Scientist: The target is the Ig-like domain of human Protein turtle homolog B: PTFTETPPQYIEAKEGGSITMTCTAFGNPKPIVTWLKEGTLLGASGKYQVSDGSLTVTSVSREDRGAYTCRAYSIQGEAVHTTHLLVQ

The starting antibody Fv, with heavy (HC) and light (LC) chains each numbered sequentially, is: VH: EVQLVESGGGVVQPGRSLRLSCAASGFTLELYYMHWVRQAPGKGLEWVAVILPDGGDTYYADSVKGRFTISRDNSKSTLYLQMNNLRAEDTAVYYCARPNMDLNKPGTPSSARFGYWGQGTLVTVSS VL: QSVLTQPPSVSAAPGQKVTISCSGSSSNIGKNDVSWYQQLPGTAPKLLIYDNSKRPSGIPDRFSGSKSGTSATLGITGLQTGDEADYYCGTLDSSRNVVVFGGGTKLTVL

Structure prediction before any mutation:
């Protein structure tokens, strides 16, 4: 798989707001995209909305800053991209 | 250290079932592709199945589709191969295998470059 | 019958060079990276070459790999008696979403 869209190396969000990071991947078969924060797989929750290659972090706080990695994978293999979230 | 240890092999009659286990240690099982590869006595390697990371999409060789099911239990760090309706041609040493991927490095590594193998478990299907 | 074609056997004297071929198709070797495995008698396979030409840590540089079109080649120089083994090529086949291996090549060092 290869990425056709990734977030910038650094992104900023306001404390209390929401930010959406998007990875779009291409491949045959169609790759699945998942998100990790500093090596930990993120699932859907009140804090995180995960859908179709997008990760939304809600109610952003200073504890949400750090490295977020999207992982696109299929039977062919995988690709990864890391973005750093800065909180203001 | 990555380790893979297969178990559950044995002698069974055609039409019966067996479940193989692969105990995995040294890595987080759910984050990796996991494969089964078999080798009939005196023969070459034959790929059997893969389970993909996380959600666990599965793919099978044509020779085992509909009869074998690959699965895993991440809480026990164990990969399984359920083998139903066994046939004589299923007689083989069964290996579990993992790609030599580094989840922390960028790139597009192949899911089929098997850097880690267990010792194998023998399944004999005989009347 | 294996999807990837390898010669059944090759032989050469200690110190010499040997190559092992692996022929496939556009849907496997033509699209995907090739790995090579060494299997010593009575043991599990060991990854020898990955991504067509890369060596894992601990594999000496007298082992080499290359790929051209739908064929791959394993090269072994400075042959040693400890190199007697079966050698397999393997890759993904994208048309069928399966992994395929060659039939194996038995290397004899005479």
């Amino acid at each position: 798989p290869t990425f056709t869209e990734t977030p910038p190396q650094y992104i900023e969000a306001k404390e209390g707001g929401s930010i959406t990071m998007t990875c779009t991947a291409f491949g045959n078969p169609k790759p699945i995209v998942t998100w990790l924060k500093e090596g930990t797989l993120l699932g859907a929750s009140g804090k995180y909305q995960v859908s179709d290659g997008s990760l939304t972090v809600t109610s952003v706080s200073r504890e949400d800053r750090g490295a977020y990695t999207c992982r696109a994978y299929s039977i062919q293999g995988e690709a990864v991209h890391t973005t750093h979230l800065l909180v203001q | 250290e990555v380790q893979l240890v297969e178990s559950g092999g044995g002698v069974v009659q055609p039409g019966r079932s067996l479940r193989l286990s692969c105990a995995a240690s040294g890595f987080t099982l759910e984050l990796y592709y996991m494969h089964w590869v078999r080798q009939a006595p005196g023969k070459g390697l034959e790929w059997v199945a893969v389970i993909l990371p996380d959600g666990g999409d599965t793919y099978y060789a044509d020779s085992v589709k509909g009869r074998f099911t690959i699965s895993r239990d991440n809480s026990k760090s164990t990969l399984y191969l359920q083998m139903n309706n066994l046939r004589a041609e299923d007689t083989a040493v069964y290996y579990c295998a993992r790609p030599n991927m580094d989840l922390n490095k960028p790139g597009t590594p192949s899911s089929a470059r098997f850097g880690y193998w267990g010792q194998g478990t023998l399944v004999t299907v005989s009347s | 019958q294996s999807v990837l074609t390898q010669p059944p056997s090759v032989s050469a004297a200690p110190g010499q060079k040997v190559t092992i071929s692996c022929s496939g198709s556009s849907s496997n070797i033509g699209k995907n990276d090739v790995s090579w495995y060494q299997q010593l008698p009575g043991t599990a396979p060991k990854l020898l070459i990955y991504d067509n030409s890369k060596r894992p840590s601990g594999i000496p540089d007298r082992f080499s790999g290359s790929k051209s079109g739908t064929s791959a080649t394993l090269g072994i120089t400075g042959l040693q008696t400890g190199d007697e083994a079966d050698y397999y090529c393997g890759t993904l086949d994208s048309s069928r979403n399966v992994v395929v291996f060659g039939g194996g090549t038995k290397l004899t060092v005479l």

Colleague: All structures and binding outcomes here are computational estimates, and none has been measured.

Scientist: Does HC L52Y/LC N32S bind less or more avidly than the starting design?

Colleague: Far less avidly, by prediction. HC L52 in CDR-H2 rests against target Y73, S74 and I75, while LC N32 in CDR-L1 has no stable contact. The mutant cannot be placed reliably. Tyrosine may be too bulky for the leucine's niche, though the substitutions aren't tested separately.

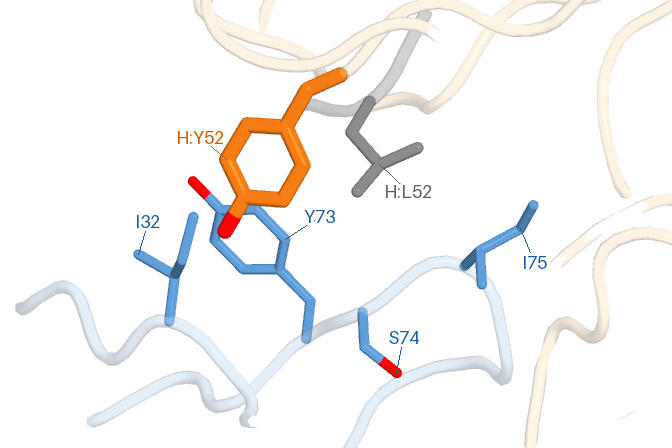
HC L52Y is overlaid on the earlier pose near target Y73, S74 and I75, with the old side chain gray, the new orange and target residues blue. Each close-up shows one of several predicted models, with close polar atoms joined by dashes; the discussion ignores those that don't recur across predictions.

Scientist: True or false: HC E30R/Y33N binds less tightly than the current lead, still the starting design.

Colleague: True, predicted binding is much weaker. In CDR-H1, HC Y33 hydrogen-bonds to the backbone of target S74 and G77, and HC E30 grazes target L41. The shorter asparagine might not reach that backbone, and arginine reverses a charge, but no dependable pose emerges to explain the loss.

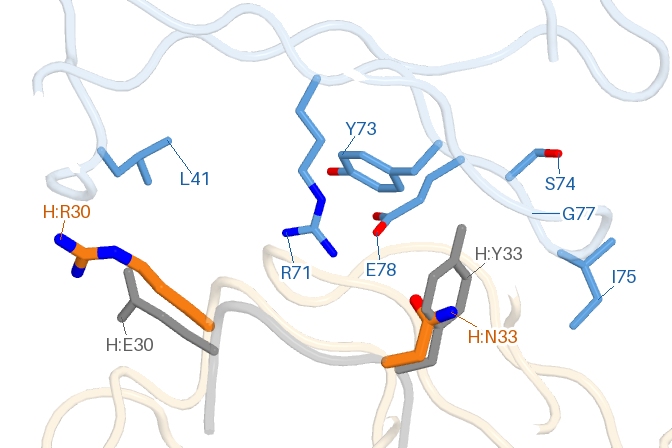
HC E30R/Y33N is shown with target L41, S74 and G77.

Scientist: Tell me whether HC S111R/LC N32L gains or loses affinity.

Colleague: It loses predicted affinity. HC S111 in CDR-H3 hydrogen-bonds to the backbone of target I75, and LC N32 has no lasting contact to give up. A small hydroxyl side chain may suit that backbone better than arginine, but the mutant's placement is uncertain.

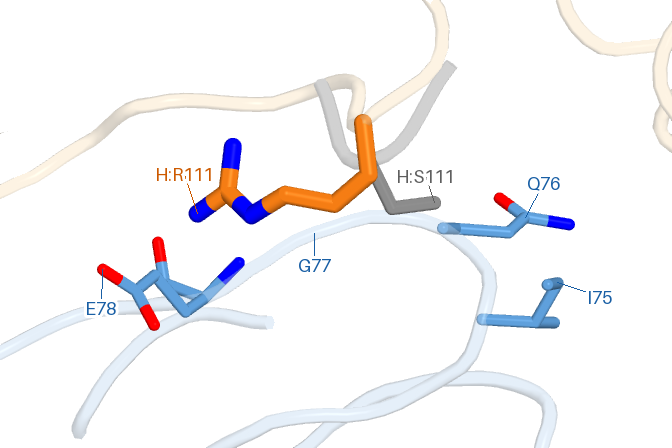
HC S111R appears beside target I75 through E78.

Scientist: Does HC T108I/LC V98L bind less or more avidly?

Colleague: About equally in the prediction, so the lead stands. HC 108 in CDR-H3 only brushes target E78, with isoleucine also skimming target P1. LC 98 in CDR-L3 makes no steady contact either way. HC L103 gains contact with target R71, without evident benefit.

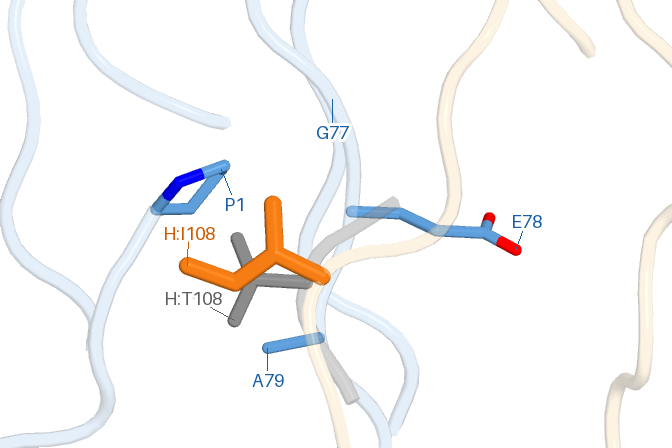
HC T108I is drawn with target P1, E78 and A79.

Scientist: True or false: HC P109Y/S111T binds less tightly.

Colleague: False; it is predicted to bind far more tightly and becomes the current lead. In CDR-H3, HC P109 simply leans on target E78, whereas tyrosine forms a backbone-to-backbone hydrogen bond with it and lies against target V80. HC T111 keeps serine's bond to target I75 and adds packing on target G77. HC G107 also pairs with the backbone of target V80, and HC L103 meets target R71, though HC L52 leaves target Y73. Replacing proline frees a backbone NH, which plausibly helps the loop pair with the target's strand, but neither substitution can take sole credit.

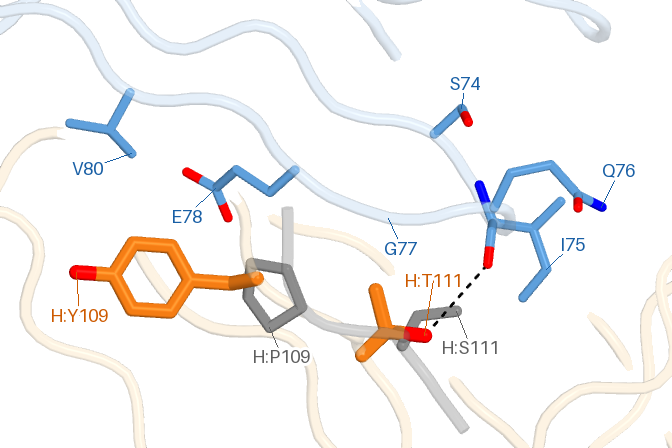
HC P109Y/S111T is shown with target I75, G77, E78 and V80.

Scientist: On that new lead, does HC D54S/T111R gain or lose affinity?

Colleague: It is expected to lose affinity. HC D54 in CDR-H2 contacts target L41 and hydrogen-bonds to target Y73; serine scarcely reaches either. HC R111 retains the backbone bond to target I75 but shifts its packing there from target G77, while LC L92 loses that isoleucine. New contacts elsewhere apparently don't compensate.

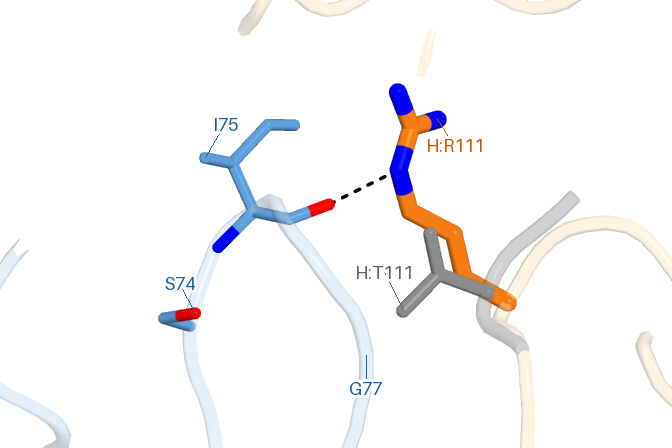
HC T111R appears with target S74, I75 and G77.

Scientist: Is HC L52G/LC L92S a less or more avid binder?

Colleague: Much less avid, as modelled. HC L52 covers target S74 and I75, and LC L92 in CDR-L3 covers target I75 and Q76. Neither replacement holds a contact, and hydrogen bonds from HC Y33 to target G77 and HC D54 to target Y73 disappear. This suggests target I75 needs hydrophobic neighbours.

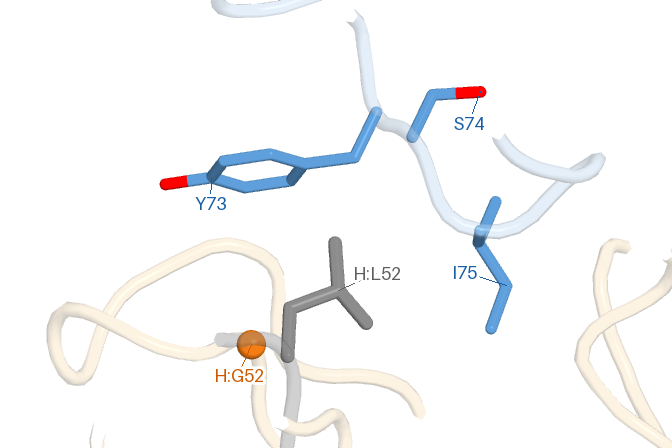
HC L52G is drawn beside target Y73, S74 and I75.

Scientist: True or false: HC Y109M/LC S94A binds less tightly.

Colleague: True, by prediction. HC M109 keeps the backbone pairing with target E78 but lacks tyrosine's packing against target V80. In CDR-L3, alanine removes the hydroxyl of LC S94, and its hydrogen bond to target Q76 goes. Either loss could matter.

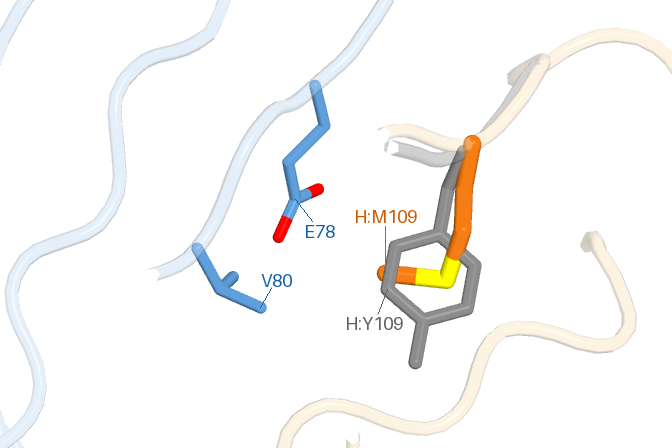
HC Y109M is shown with target E78 and V80.

Scientist: Tell me whether HC L103Q/P106T gains or loses affinity.

Colleague: Computed affinity falls. In CDR-H3, HC L103 nestles against target L36 and R71, whereas the polar glutamine only skims the surface. HC 106 goes from glancing contacts to packing against target H81 and bonding to the backbone of target T82. Those gains may not repay the loss of leucine's packing or proline's rigidity.

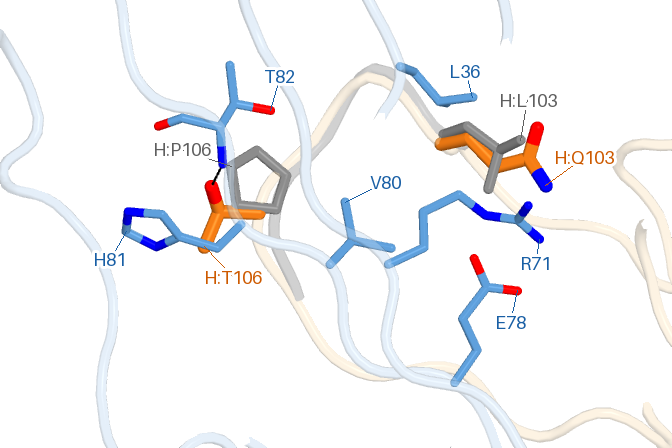
HC L103Q/P106T appears with target L36, R71, H81 and T82.

Scientist: Does HC Y33T/T108H bind less or more avidly?

Colleague: More avidly, the prediction says, making it the current lead. HC T33 gives up tyrosine's backbone bonds to target S74 and G77 and its packing, while HC 108 stays peripheral. Meanwhile HC L31, L52 and M101 gain packing on target L36, Y73 and E78 respectively, though HC T111 packs less against target G77. Perhaps a smaller HC 33 lets its neighbours settle, but the substituted residues' own contacts don't explain the gain.

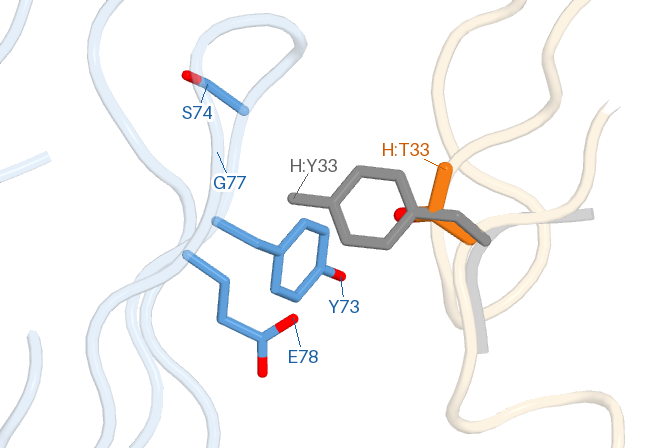
HC Y33T is drawn with target Y73, S74, G77 and E78.

Scientist: True or false: HC P53R/LC S94T binds less tightly than this new lead.

Colleague: True, with a large predicted loss. HC P53 in CDR-H2 sits against target R71 and Y73, its backbone bonding to the latter, and LC S94 bonds to target Q76. A new arginine could be repelled by target R71, but without a trustworthy pose that remains conjecture.

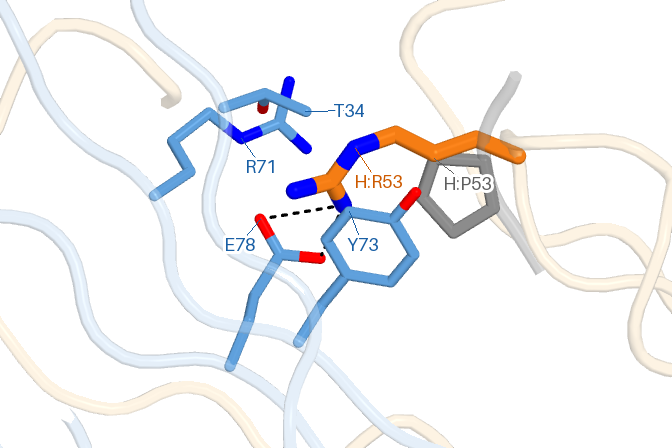
HC P53R is shown near target T34, R71 and Y73.

Scientist: Does HC K105M/P106L gain or lose affinity?

Colleague: It loses a great deal of predicted affinity. HC 105 in CDR-H3 grazes target V80 before and after. HC L106 engages target H81 more than proline does, but HC T111 trades its bond to the backbone of target G77 for packing. These modest changes hardly explain the drop; proline may be holding the loop in shape.

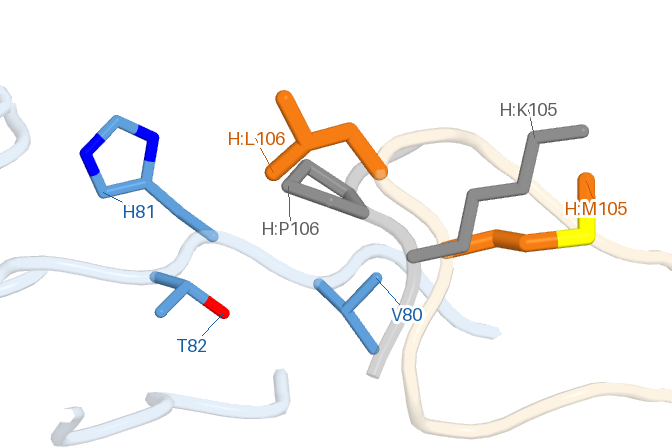
HC K105M/P106L appears beside target V80, H81 and T82.

Scientist: Is binding less or more avid with HC P53F/Y59W?

Colleague: Less avid, as computed. HC F53 keeps proline's packing on target R71 and Y73 and reaches target T34, but loses the backbone hydrogen bond. HC 59, also in CDR-H2, rests on target I75 with either ring. Extra aromatic bulk seems a poor trade for the original geometry.

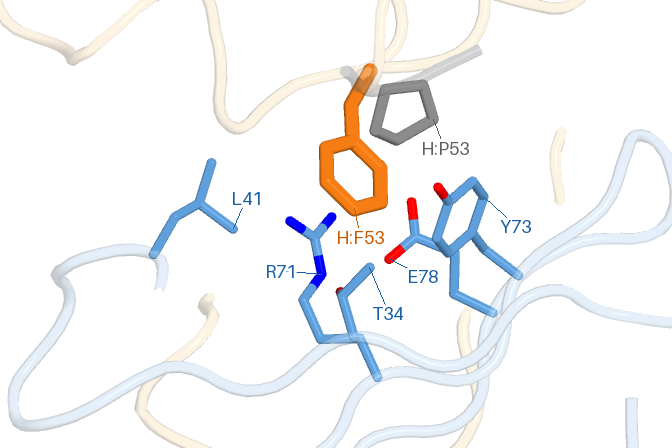
HC P53F is drawn with target T34, R71 and Y73.

Scientist: True or false: HC L31W/LC L92F binds less tightly.

Colleague: True, modelled binding weakens. In CDR-H1, HC 31 keeps its backbone bond to target R71, but tryptophan leaves target L36 for G39 and T40. LC F92 preserves leucine's contacts with target I75 and Q76. Despite new contacts nearby, bonds from HC T111 to target G77 and LC S94 to target Q76 vanish, perhaps because larger rings shift the fit.

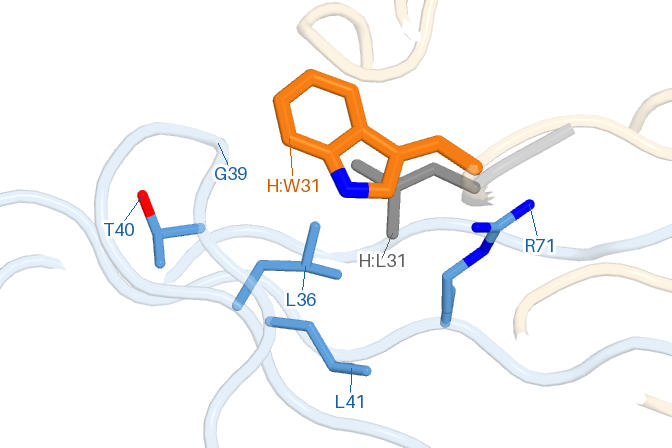
HC L31W is shown with target L36, G39, T40 and R71.

Scientist: Tell me whether HC P106V/T111N gains or loses affinity.

Colleague: It is predicted to lose affinity. HC V106 presses on target H81, which proline only brushes. HC N111 bonds to the backbone of target S74 and I75 instead of I75 and G77. Target Y73 loses its packing with HC L52 and its bond to HC P53, suggesting the disturbance spreads to CDR-H2.

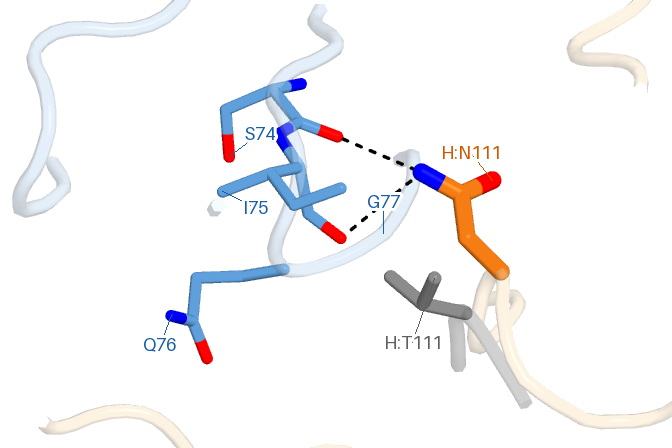
HC T111N appears with target S74 through G77.

Scientist: Does LC L92Q/S94Y bind less or more avidly?

Colleague: Less avidly, by prediction. LC Q92 swaps leucine's packing on target I75 for a bond to its backbone, while LC Y94 swaps serine's bond to target Q76 for packing. HC T111 also loses its bonds to target I75 and G77. The original arrangement of nonpolar and polar groups seems the better match.

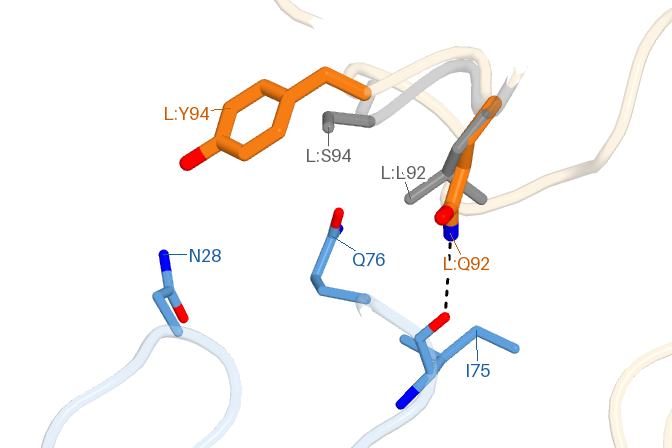
LC L92Q/S94Y is drawn beside target N28, I75 and Q76.

Scientist: Which design comes out best overall?

Colleague: HC Y33T/T108H/P109Y/S111T, with LC unchanged. It has a confidently modelled interface and is predicted to bind far better than the start: VH: EVQLVESGGGVVQPGRSLRLSCAASGFTLELYTMHWVRQAPGKGLEWVAVILPDGGDTYYADSVKGRFTISRDNSKSTLYLQMNNLRAEDTAVYYCARPNMDLNKPGHYSTARFGYWGQGTLVTVSS VL: QSVLTQPPSVSAAPGQKVTISCSGSSSNIGKNDVSWYQQLPGTAPKLLIYDNSKRPSGIPDRFSGSKSGTSATLGITGLQTGDEADYYCGTLDSSRNVVVFGGGTKLTVL

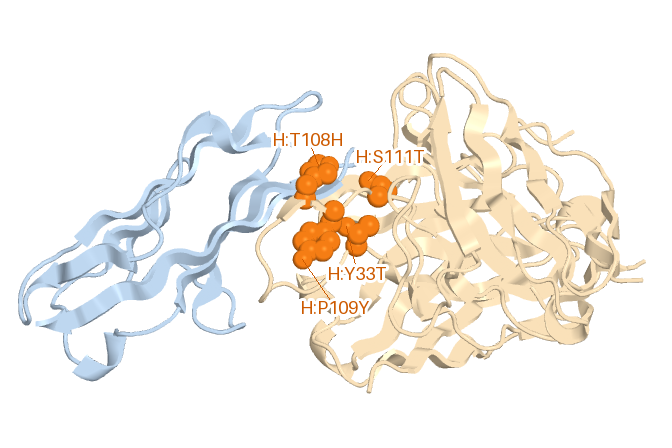
The whole complex shows the target pale blue and the binder pale orange, with the HC Y33T/T108H/P109Y/S111T side chains as orange spheres.

Scientist: What does this target want from a binder?

Colleague: The predictions favor backbone pairing with the target's strand at E78 and V80, through HC Y109 and G107, with the tyrosine also covering that valine. They favor hydrophobic cover for target I75 from HC L52, HC Y59 and LC L92, and small hydroxyl side chains at HC 111 and LC 94 to bond around target I75 to G77. Compact HC P53 and leucines at HC 31 and 103 serve the patch of target L36, R71 and Y73, while HC 33 needs no large ring.

They disfavor replacing HC P53 or P106, putting arginine at HC 111, and making the contacting leucines aromatic, tiny or polar. Because the substitutions come in pairs, each single-position preference remains an inference.